The target was the flagellar protein FliJ from Acidobacteriota, or possibly one domain of it.

Target sequence: MARFRFRLEPVLQMRQRAEDQAQQALARAERQLQEAERGLALAENRLGDAYAAANEAERGGADVIRLTWHRNWIVVKTRDVEAARLDVRDRLETRDLRLRQAQEARKQRLVLARFKDRAQQAYDADVARLEMQAIDELATIKAARRAGDFQ

Starting minibinder sequence: SEKLLKMIKELEEIIPELRKELKELIEKAKKDGGDDPKAKEEIKEYAEAIPVLELVLAELKEKYARENQ

The two are predicted to dock like this:
Amino acid sequence: MARFRFRLEPVLQMRQRAEDQAQQALARAERQLQEAERGLALAENRLGDAYAAANEAERGGADVIRLTWHRNWIVVKTRDVEAARLDVRDRLETRDLRLRQAQEARKQRLVLARFKDRAQQAYDADVARLEMQAIDELATIKAARRAGDFQ
Amino acid sequence: SEKLLKMIKELEEIIPELRKELKELIEKAKKDGGDDPKAKEEIKEYAEAIPVLELVLAELKEKYARENQ
């Protein structure tokens, strides 16, 4: 018996590679989102430090020039938090896009994989049918031989 | 690129064959009353596979055209 051979195997392999590529793009987008989230947390901590330093200077009786420096520093750190929040948003949008692309690539591969499974099942059924025919033919030959031997 | 053209030609042959097989499955299912779950699943698998293969064929043709500008 010839082994099962799927005519569309090269196409299935192409879809497997496309799914692998989409999963890798998703993994990269997830890492970039995590990095942006850490960047936001750092920016928030630095803004908190800027407020704490301004409060300490005010309690210590700092003059107008020094308090103005602290106020300007808070503005800078507030802008850093805003920029980090936008980066997180942009990375989340990219991650969501890559997730949809990976899900579609998986769907396409699974459609072809199920089609291959059907072809495999049909082949296996044909092999089983041919084996039963051979068994029945051997039983018929043996019965004819035994009948001839009593002659 | 020669490998690419071979795949294109195989898909151009296979897709019409699968469409014909799908049509035959649908007609057989109509004759049998249309309630066999096995026949319904087979029809679904063909109907889902053909658009994926058509998409792959379109992608291969586009790639081939770019490589042979």

All structures and binding effects described here were computed, and none were measured.

## Trial 1

The first mutations were M7F, R19K and D32N, all in the binder's first helix. M7 lay against the target's P10 and M14, while R19 and D32 had no lasting contact with the target. Predicted affinity was essentially unchanged, and the starting sequence remained the working design. F7 kept the methionine's partners and also reached the target's V11, so this site appeared to have room for a larger nonpolar side chain.

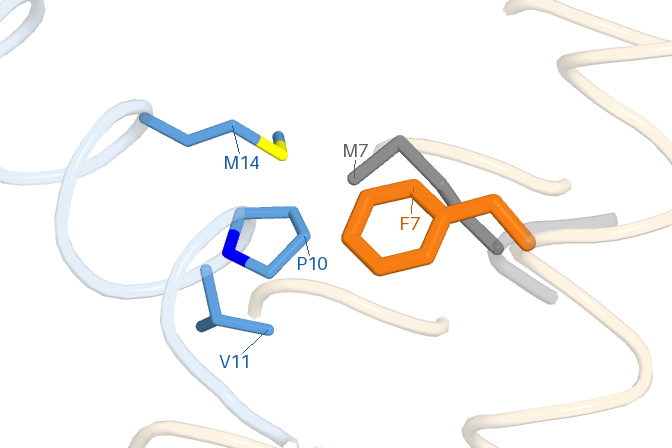
M7F beside the target's P10, V11 and M14, with the old side chain in gray, the new one in orange and target residues in blue. Only one of the repeated predictions is pictured each time, with dashes for its possible hydrogen bonds; some don't hold up in repeat predictions, and the text doesn't count them.

## Trial 2

Next came E13P, E42F and E48A. The binder's E13 grazed the target's R7. On the second helix, E42 and E48 formed salt bridges with the target's R118 and R114, respectively, and E48 also rested on its V111.

The modelled interaction got weaker, and the mutations were dropped. F42 lay against the target's R118 and A122, but neither it nor A48 could pair with a positive charge. The lost salt bridges may have been responsible, as may a proline disturbing the first helix.

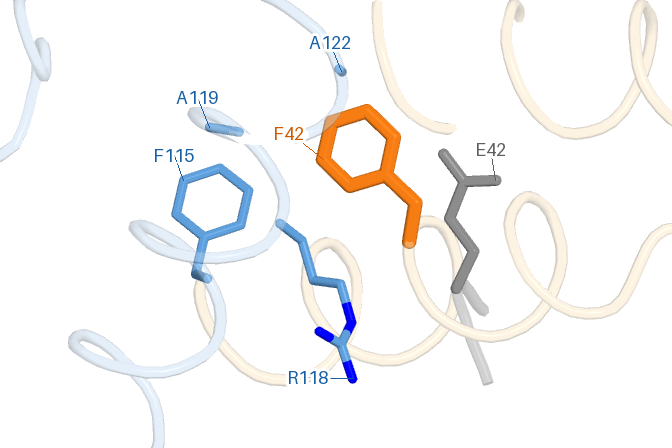
E42F with the target's F115, R118, A119 and A122.

## Trial 3

M7F and R19K were tried again without D32N, replacing the methionine that touched the target's P10 and M14 and an arginine outside the interface. The model saw no real difference in binding, so the working design stayed. F7 again reached the target's V11, an extra contact that brought no evident benefit.

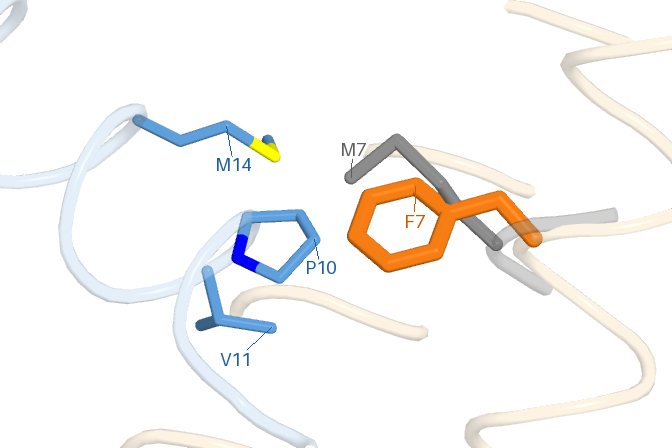
M7F among the target's P10, V11 and M14.

## Trial 4

This trial combined L11Y, V52L and E59Y. The binder's L11 touched the target's V11, V52 sat among the target's Q108, V111 and L112, and E59 paired with its R15.

The variant was far less likely to bind, by the model, and was discarded. It could not be placed reliably on the target, so its contacts were unknown. Larger side chains at 11 and 52 may have crowded closely fitted sites, and tyrosine removed the charge at 59.

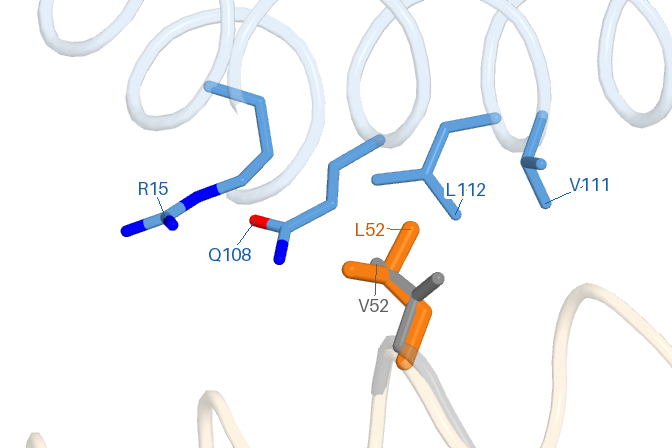
V52L overlaid on the working design's pose, with the target's R15, Q108, V111 and L112.

## Trial 5

M7L, E48I and V52S altered both helices. The binder's M7 had contacted the target's P10 and M14, E48 its V111 and R114, and V52 its Q108, V111 and L112.

Predicted affinity fell sharply, leaving no dependable pose, and the set was rejected. Serine would cover the target's nonpolar side chains poorly, and isoleucine could not form a salt bridge. Together with trial 4, this hinted that both size and nonpolar character mattered at 52, though neither trial changed it alone.

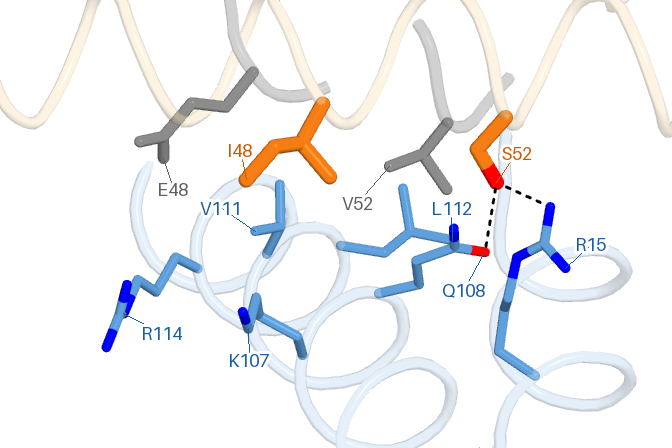
V52S and E48I with the target's R15, K107, Q108, V111, L112 and R114.

## Trial 6

P16A and P51A replaced a proline in each binder helix, neither in steady contact with the target. The pair was expected neither to help nor to hurt, and was not kept. The alanines also stayed clear of the target, while a few contacts shifted elsewhere. Alanine generally suits a helix better than proline, but no advantage showed here.

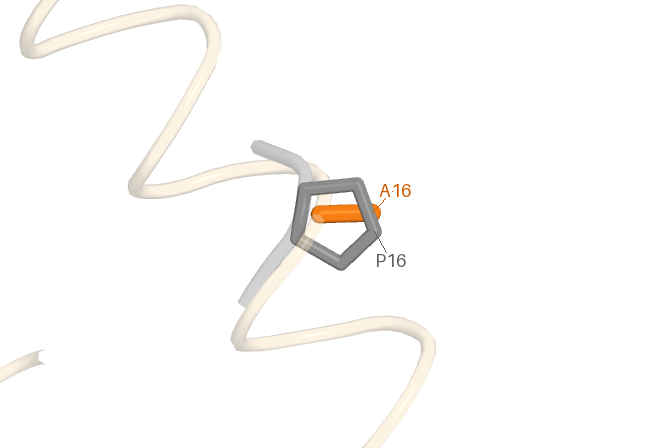
P16A, with no target residue near enough to be drawn.

## Trial 7

M7F returned with E17Q and L18V. The binder's M7 touched the target's P10 and M14, E17 formed a salt bridge with its R7, and L18 leaned on its F115.

These mutations were predicted to impair binding severely and were abandoned, with no trustworthy complex to inspect. Since M7F had been tolerated before, the likelier causes were the loss of charge at 17, the shorter reach of valine at 18, or both.

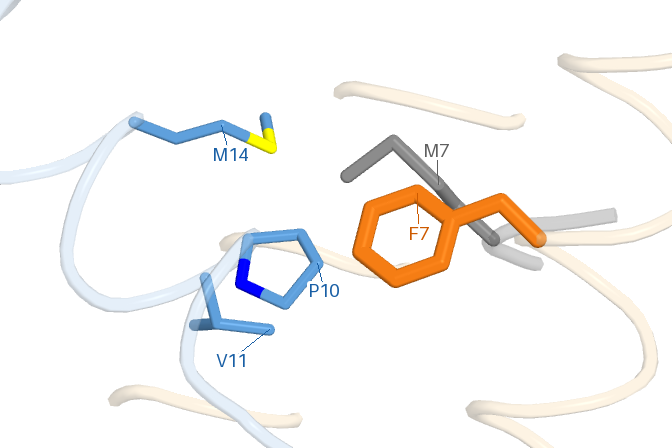
M7F shown with the target's P10, V11 and M14.

## Trial 8

E42R and L60F changed sites far apart along the second helix. The binder's E42 paired with the target's R118, and L60 rested on its M14.

Predicted affinity decreased, so the working design stood. F60 still met the target's M14, but R42 made no stable contact. Replacing an attraction to the target's R118 with a like charge was a plausible cause, although the bulkier F60 could have contributed.

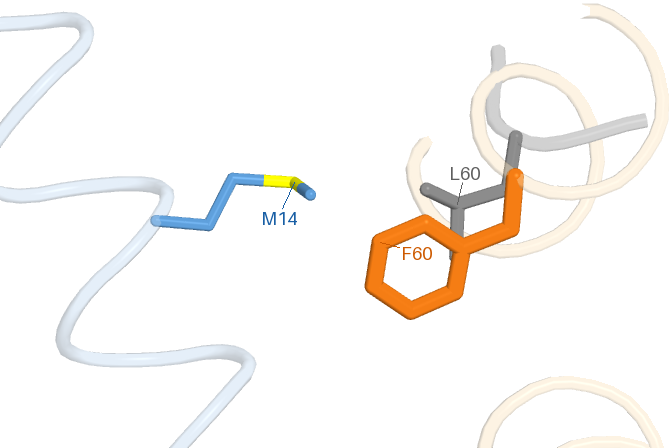
L60F next to the target's M14.

## Trial 9

The mutations here were L11G and E45Y. The binder's L11 covered the target's V11, and E45 lay against its R118 in a salt bridge.

The modelled interaction became much weaker, with no credible pose, and neither mutation was retained. Glycine would remove the nonpolar contact and could loosen the helix, while tyrosine offered the arginine no opposite charge.

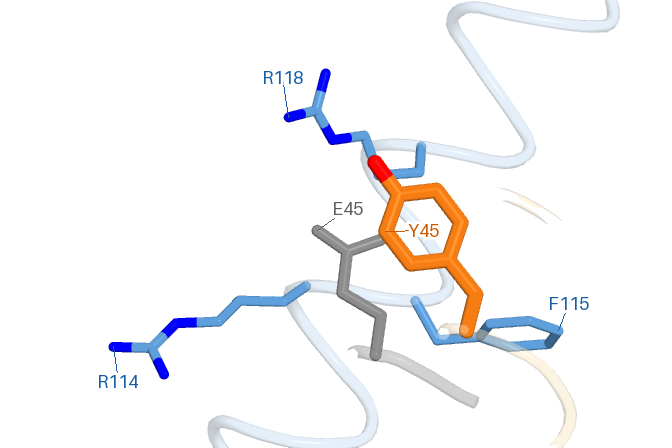
E45Y with the target's R114, F115 and R118.

## Trial 10

L11Q and E45K revisited the same binder positions, which faced the target's V11 and R118, respectively. This pair too was expected to hurt badly and was set aside, its placement uncertain. Glutamine would bring a polar group to a nonpolar contact, and lysine would face a like charge. Aromatic, minimal and polar replacements for L11 had all accompanied large predicted losses, suggesting a preference for leucine's shape and chemistry, but each had come with other mutations.

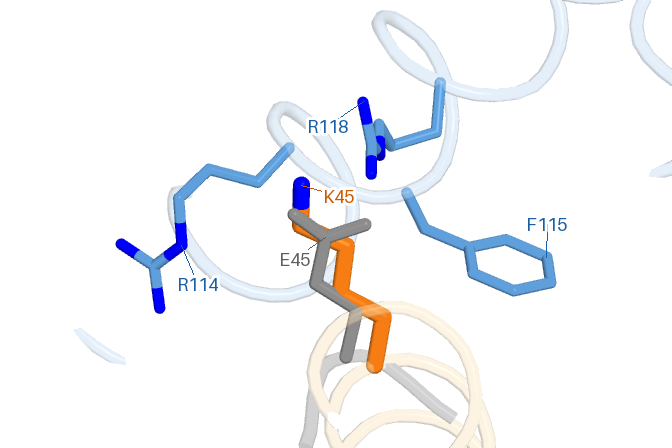
E45K near the target's R114, F115 and R118.

## Trial 11

P51K, L55K and V56I clustered on the second helix. The binder's P51 had no regular partner, L55 brushed the target's Q108, and V56 nestled among its V11, M14 and R15.

By the model, the variant was less likely to bind, and it was not adopted. K55 gained a salt bridge with the target's E104, and K51 stayed out of contact. However, I56 retained only the target's R15, and the binder's L60 lost the target's M14. Even one extra carbon at 56 may have disturbed the fit.

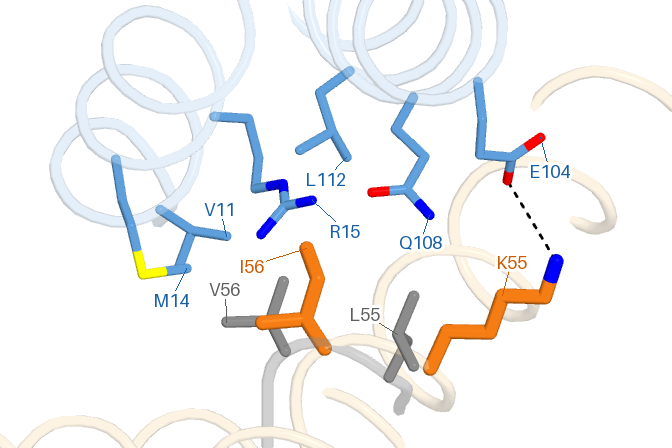
V56I and L55K with the target's V11, M14, R15, E104, Q108 and L112.

## Trial 12

G34F, K38D and L55I followed. The binder's G34 sat in the loop between the helices without engaging the target, K38 just reached the target's R118, and L55 grazed its Q108.

The combination was predicted to improve binding, and all three mutations entered the working design. D38 formed a salt bridge with the target's R118, whereas F34 made no lasting contact and I55 remained marginal. Turning a like charge into an opposite one was the most apparent explanation, though K38D was not tested alone.

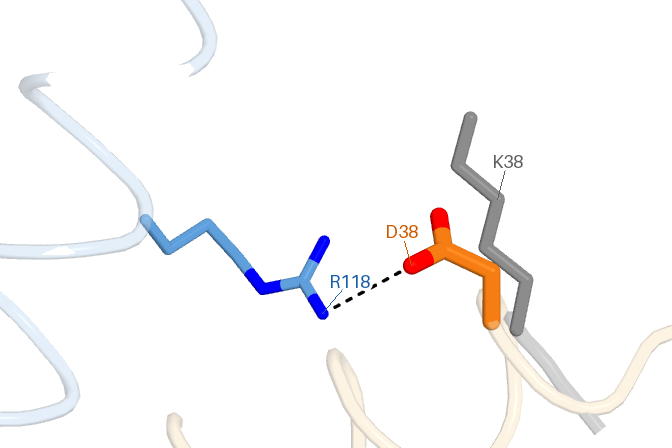
K38D beside the target's R118.

## Trial 13

The updated design received E17V, E42Q and V56L. The binder's E17 and E42 paired with the target's R7 and R118, respectively, and V56 contacted its V11, M14 and R15.

Predicted affinity dropped steeply, no reliable pose emerged, and the mutations were discarded. Neither valine nor glutamine could preserve a salt bridge, and leucine may have been too large for the site at 56.

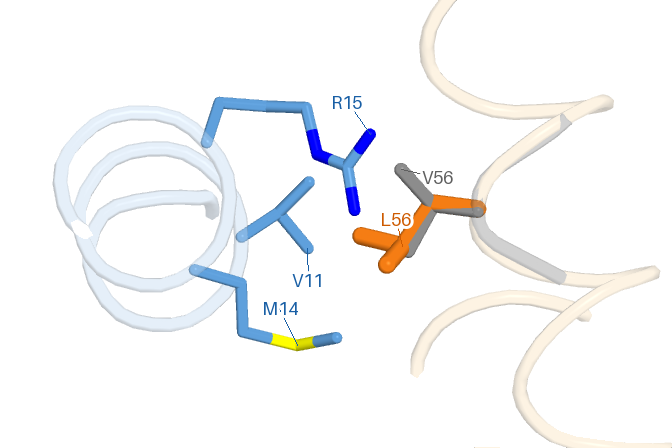
V56L superimposed on the working design's pose, with the target's V11, M14 and R15.

## Trial 14

This trial introduced D38N, E42Q and V56D. Both D38 and E42 had formed salt bridges with the target's R118, while V56 lay against its V11, M14 and R15.

The model rated binding far less likely and could not settle on a placement, so the working design was kept. The amides removed negative charge near the target's R118. Aspartate at 56 might in principle pair with the target's R15, but would also press a charge against its nonpolar V11 and M14.

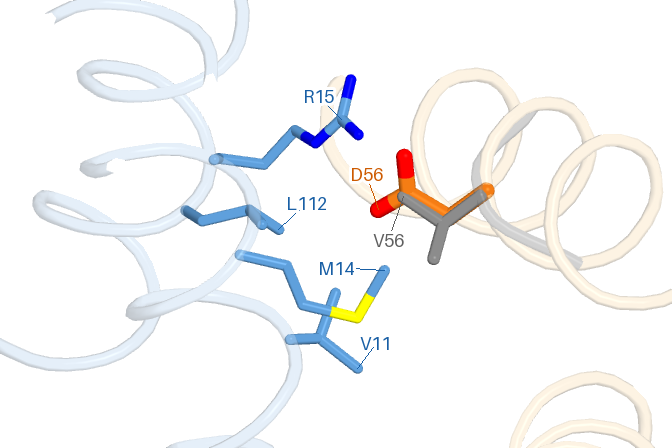
V56D laid onto the working design's pose, with the target's V11, M14, R15 and L112.

## Trial 15

D38K, A49S and V56E changed the binder's aspartate facing the target's R118, the alanine against its F115, and the valine among its V11, M14 and R15.

A large loss of binding was predicted, without a convincing pose, and the set was dropped. Lysine at 38 had been compatible with a well-defined complex in the starting design, so that reversal probably did not explain everything. Added polarity at the largely nonpolar contacts of 49 and 56 was a likely contributor.

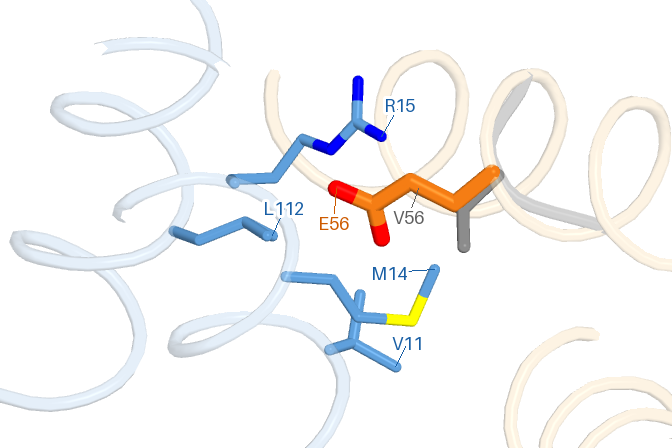
V56E overlaid on the working design's pose, with the target's V11, M14, R15 and L112.

## Trial 16

D38K was next combined with I55K and V56F. The binder's D38 paired with the target's R118, I55 skimmed its Q108, and V56 met its V11, M14 and R15.

The modelled interaction weakened greatly, leaving the pose unresolved and the working design unchanged. Lysines at 38 and 55 had both appeared in a well-defined complex in trial 11, which cast suspicion on the bulky F56. Every replacement at 56 had been larger than valine or charged, consistent with a tight, mostly nonpolar site.

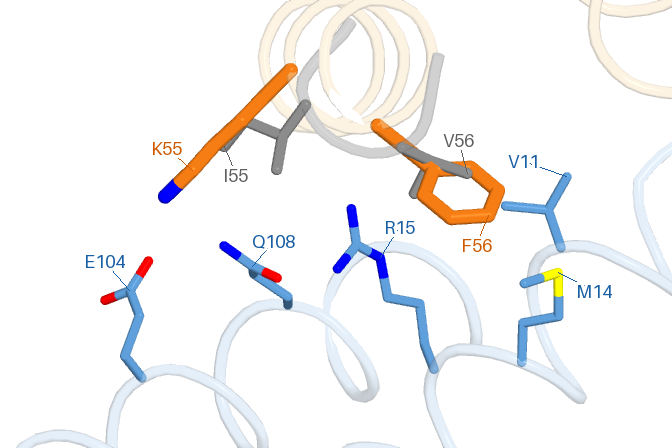
V56F and I55K with the target's V11, M14, R15, E104 and Q108.

## Trial 17

P51A and L53A placed two alanines in the second helix. The binder's P51 made no steady contact, whereas L53 lay against the target's L8, V11 and L112.

Predicted affinity increased, and both mutations were carried forward. A51 stayed off the target, and A53 only grazed its L8 and V11. Elsewhere, the binder's L18 gained the target's L8, E21 paired with its R7, and V52 reached its R15, while the binder's I14 lost the target's L8. The smaller side chain may have let the helices settle differently. P51A had shown no benefit alongside P16A, which pointed toward L53A without isolating it.

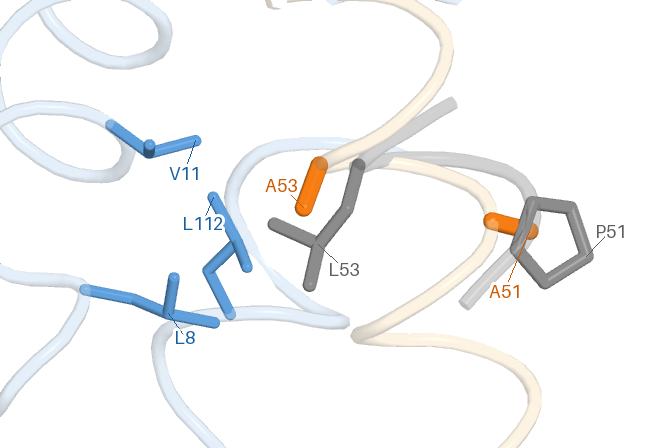
L53A and P51A with the target's L8, V11 and L112.

## What the predictions favored

The best design came from trial 17 and carried G34F, K38D, P51A, L53A and L55I. It was predicted to bind better than the starting design, with a confidently modelled interface.

Final sequence: SEKLLKMIKELEEIIPELRKELKELIEKAKKDGFDDPDAKEEIKEYAEAIAVAEIVLAELKEKYARENQ

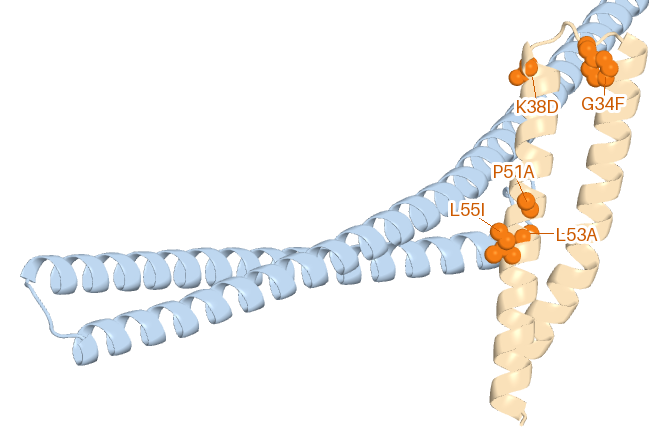
The whole final complex, with the target in pale blue, the binder in pale orange and side chains that differ from the start as orange spheres.

The predictions favored a closely fitted nonpolar core. Valines at binder positions 52 and 56 lay against the target's V111 and L112 and its V11 and M14, respectively, and both reached its R15. The binder's L11 covered the target's V11, L18, Y46 and A49 gathered on its F115, and M7 and L60 met its M14. Alanine sufficed at 53, and position 7 tolerated phenylalanine.

Around this core, the model favored acidic side chains facing the target's arginines: binder positions 17 and 21 near R7, 59 near R15, and 38, 42 and 45 near R118. Since mutations always came in groups, these individual preferences remained inferences. The changes to avoid, by these predictions, were removing or reversing those negative charges, and replacing L11, V52 or V56 with bulkier or more polar residues.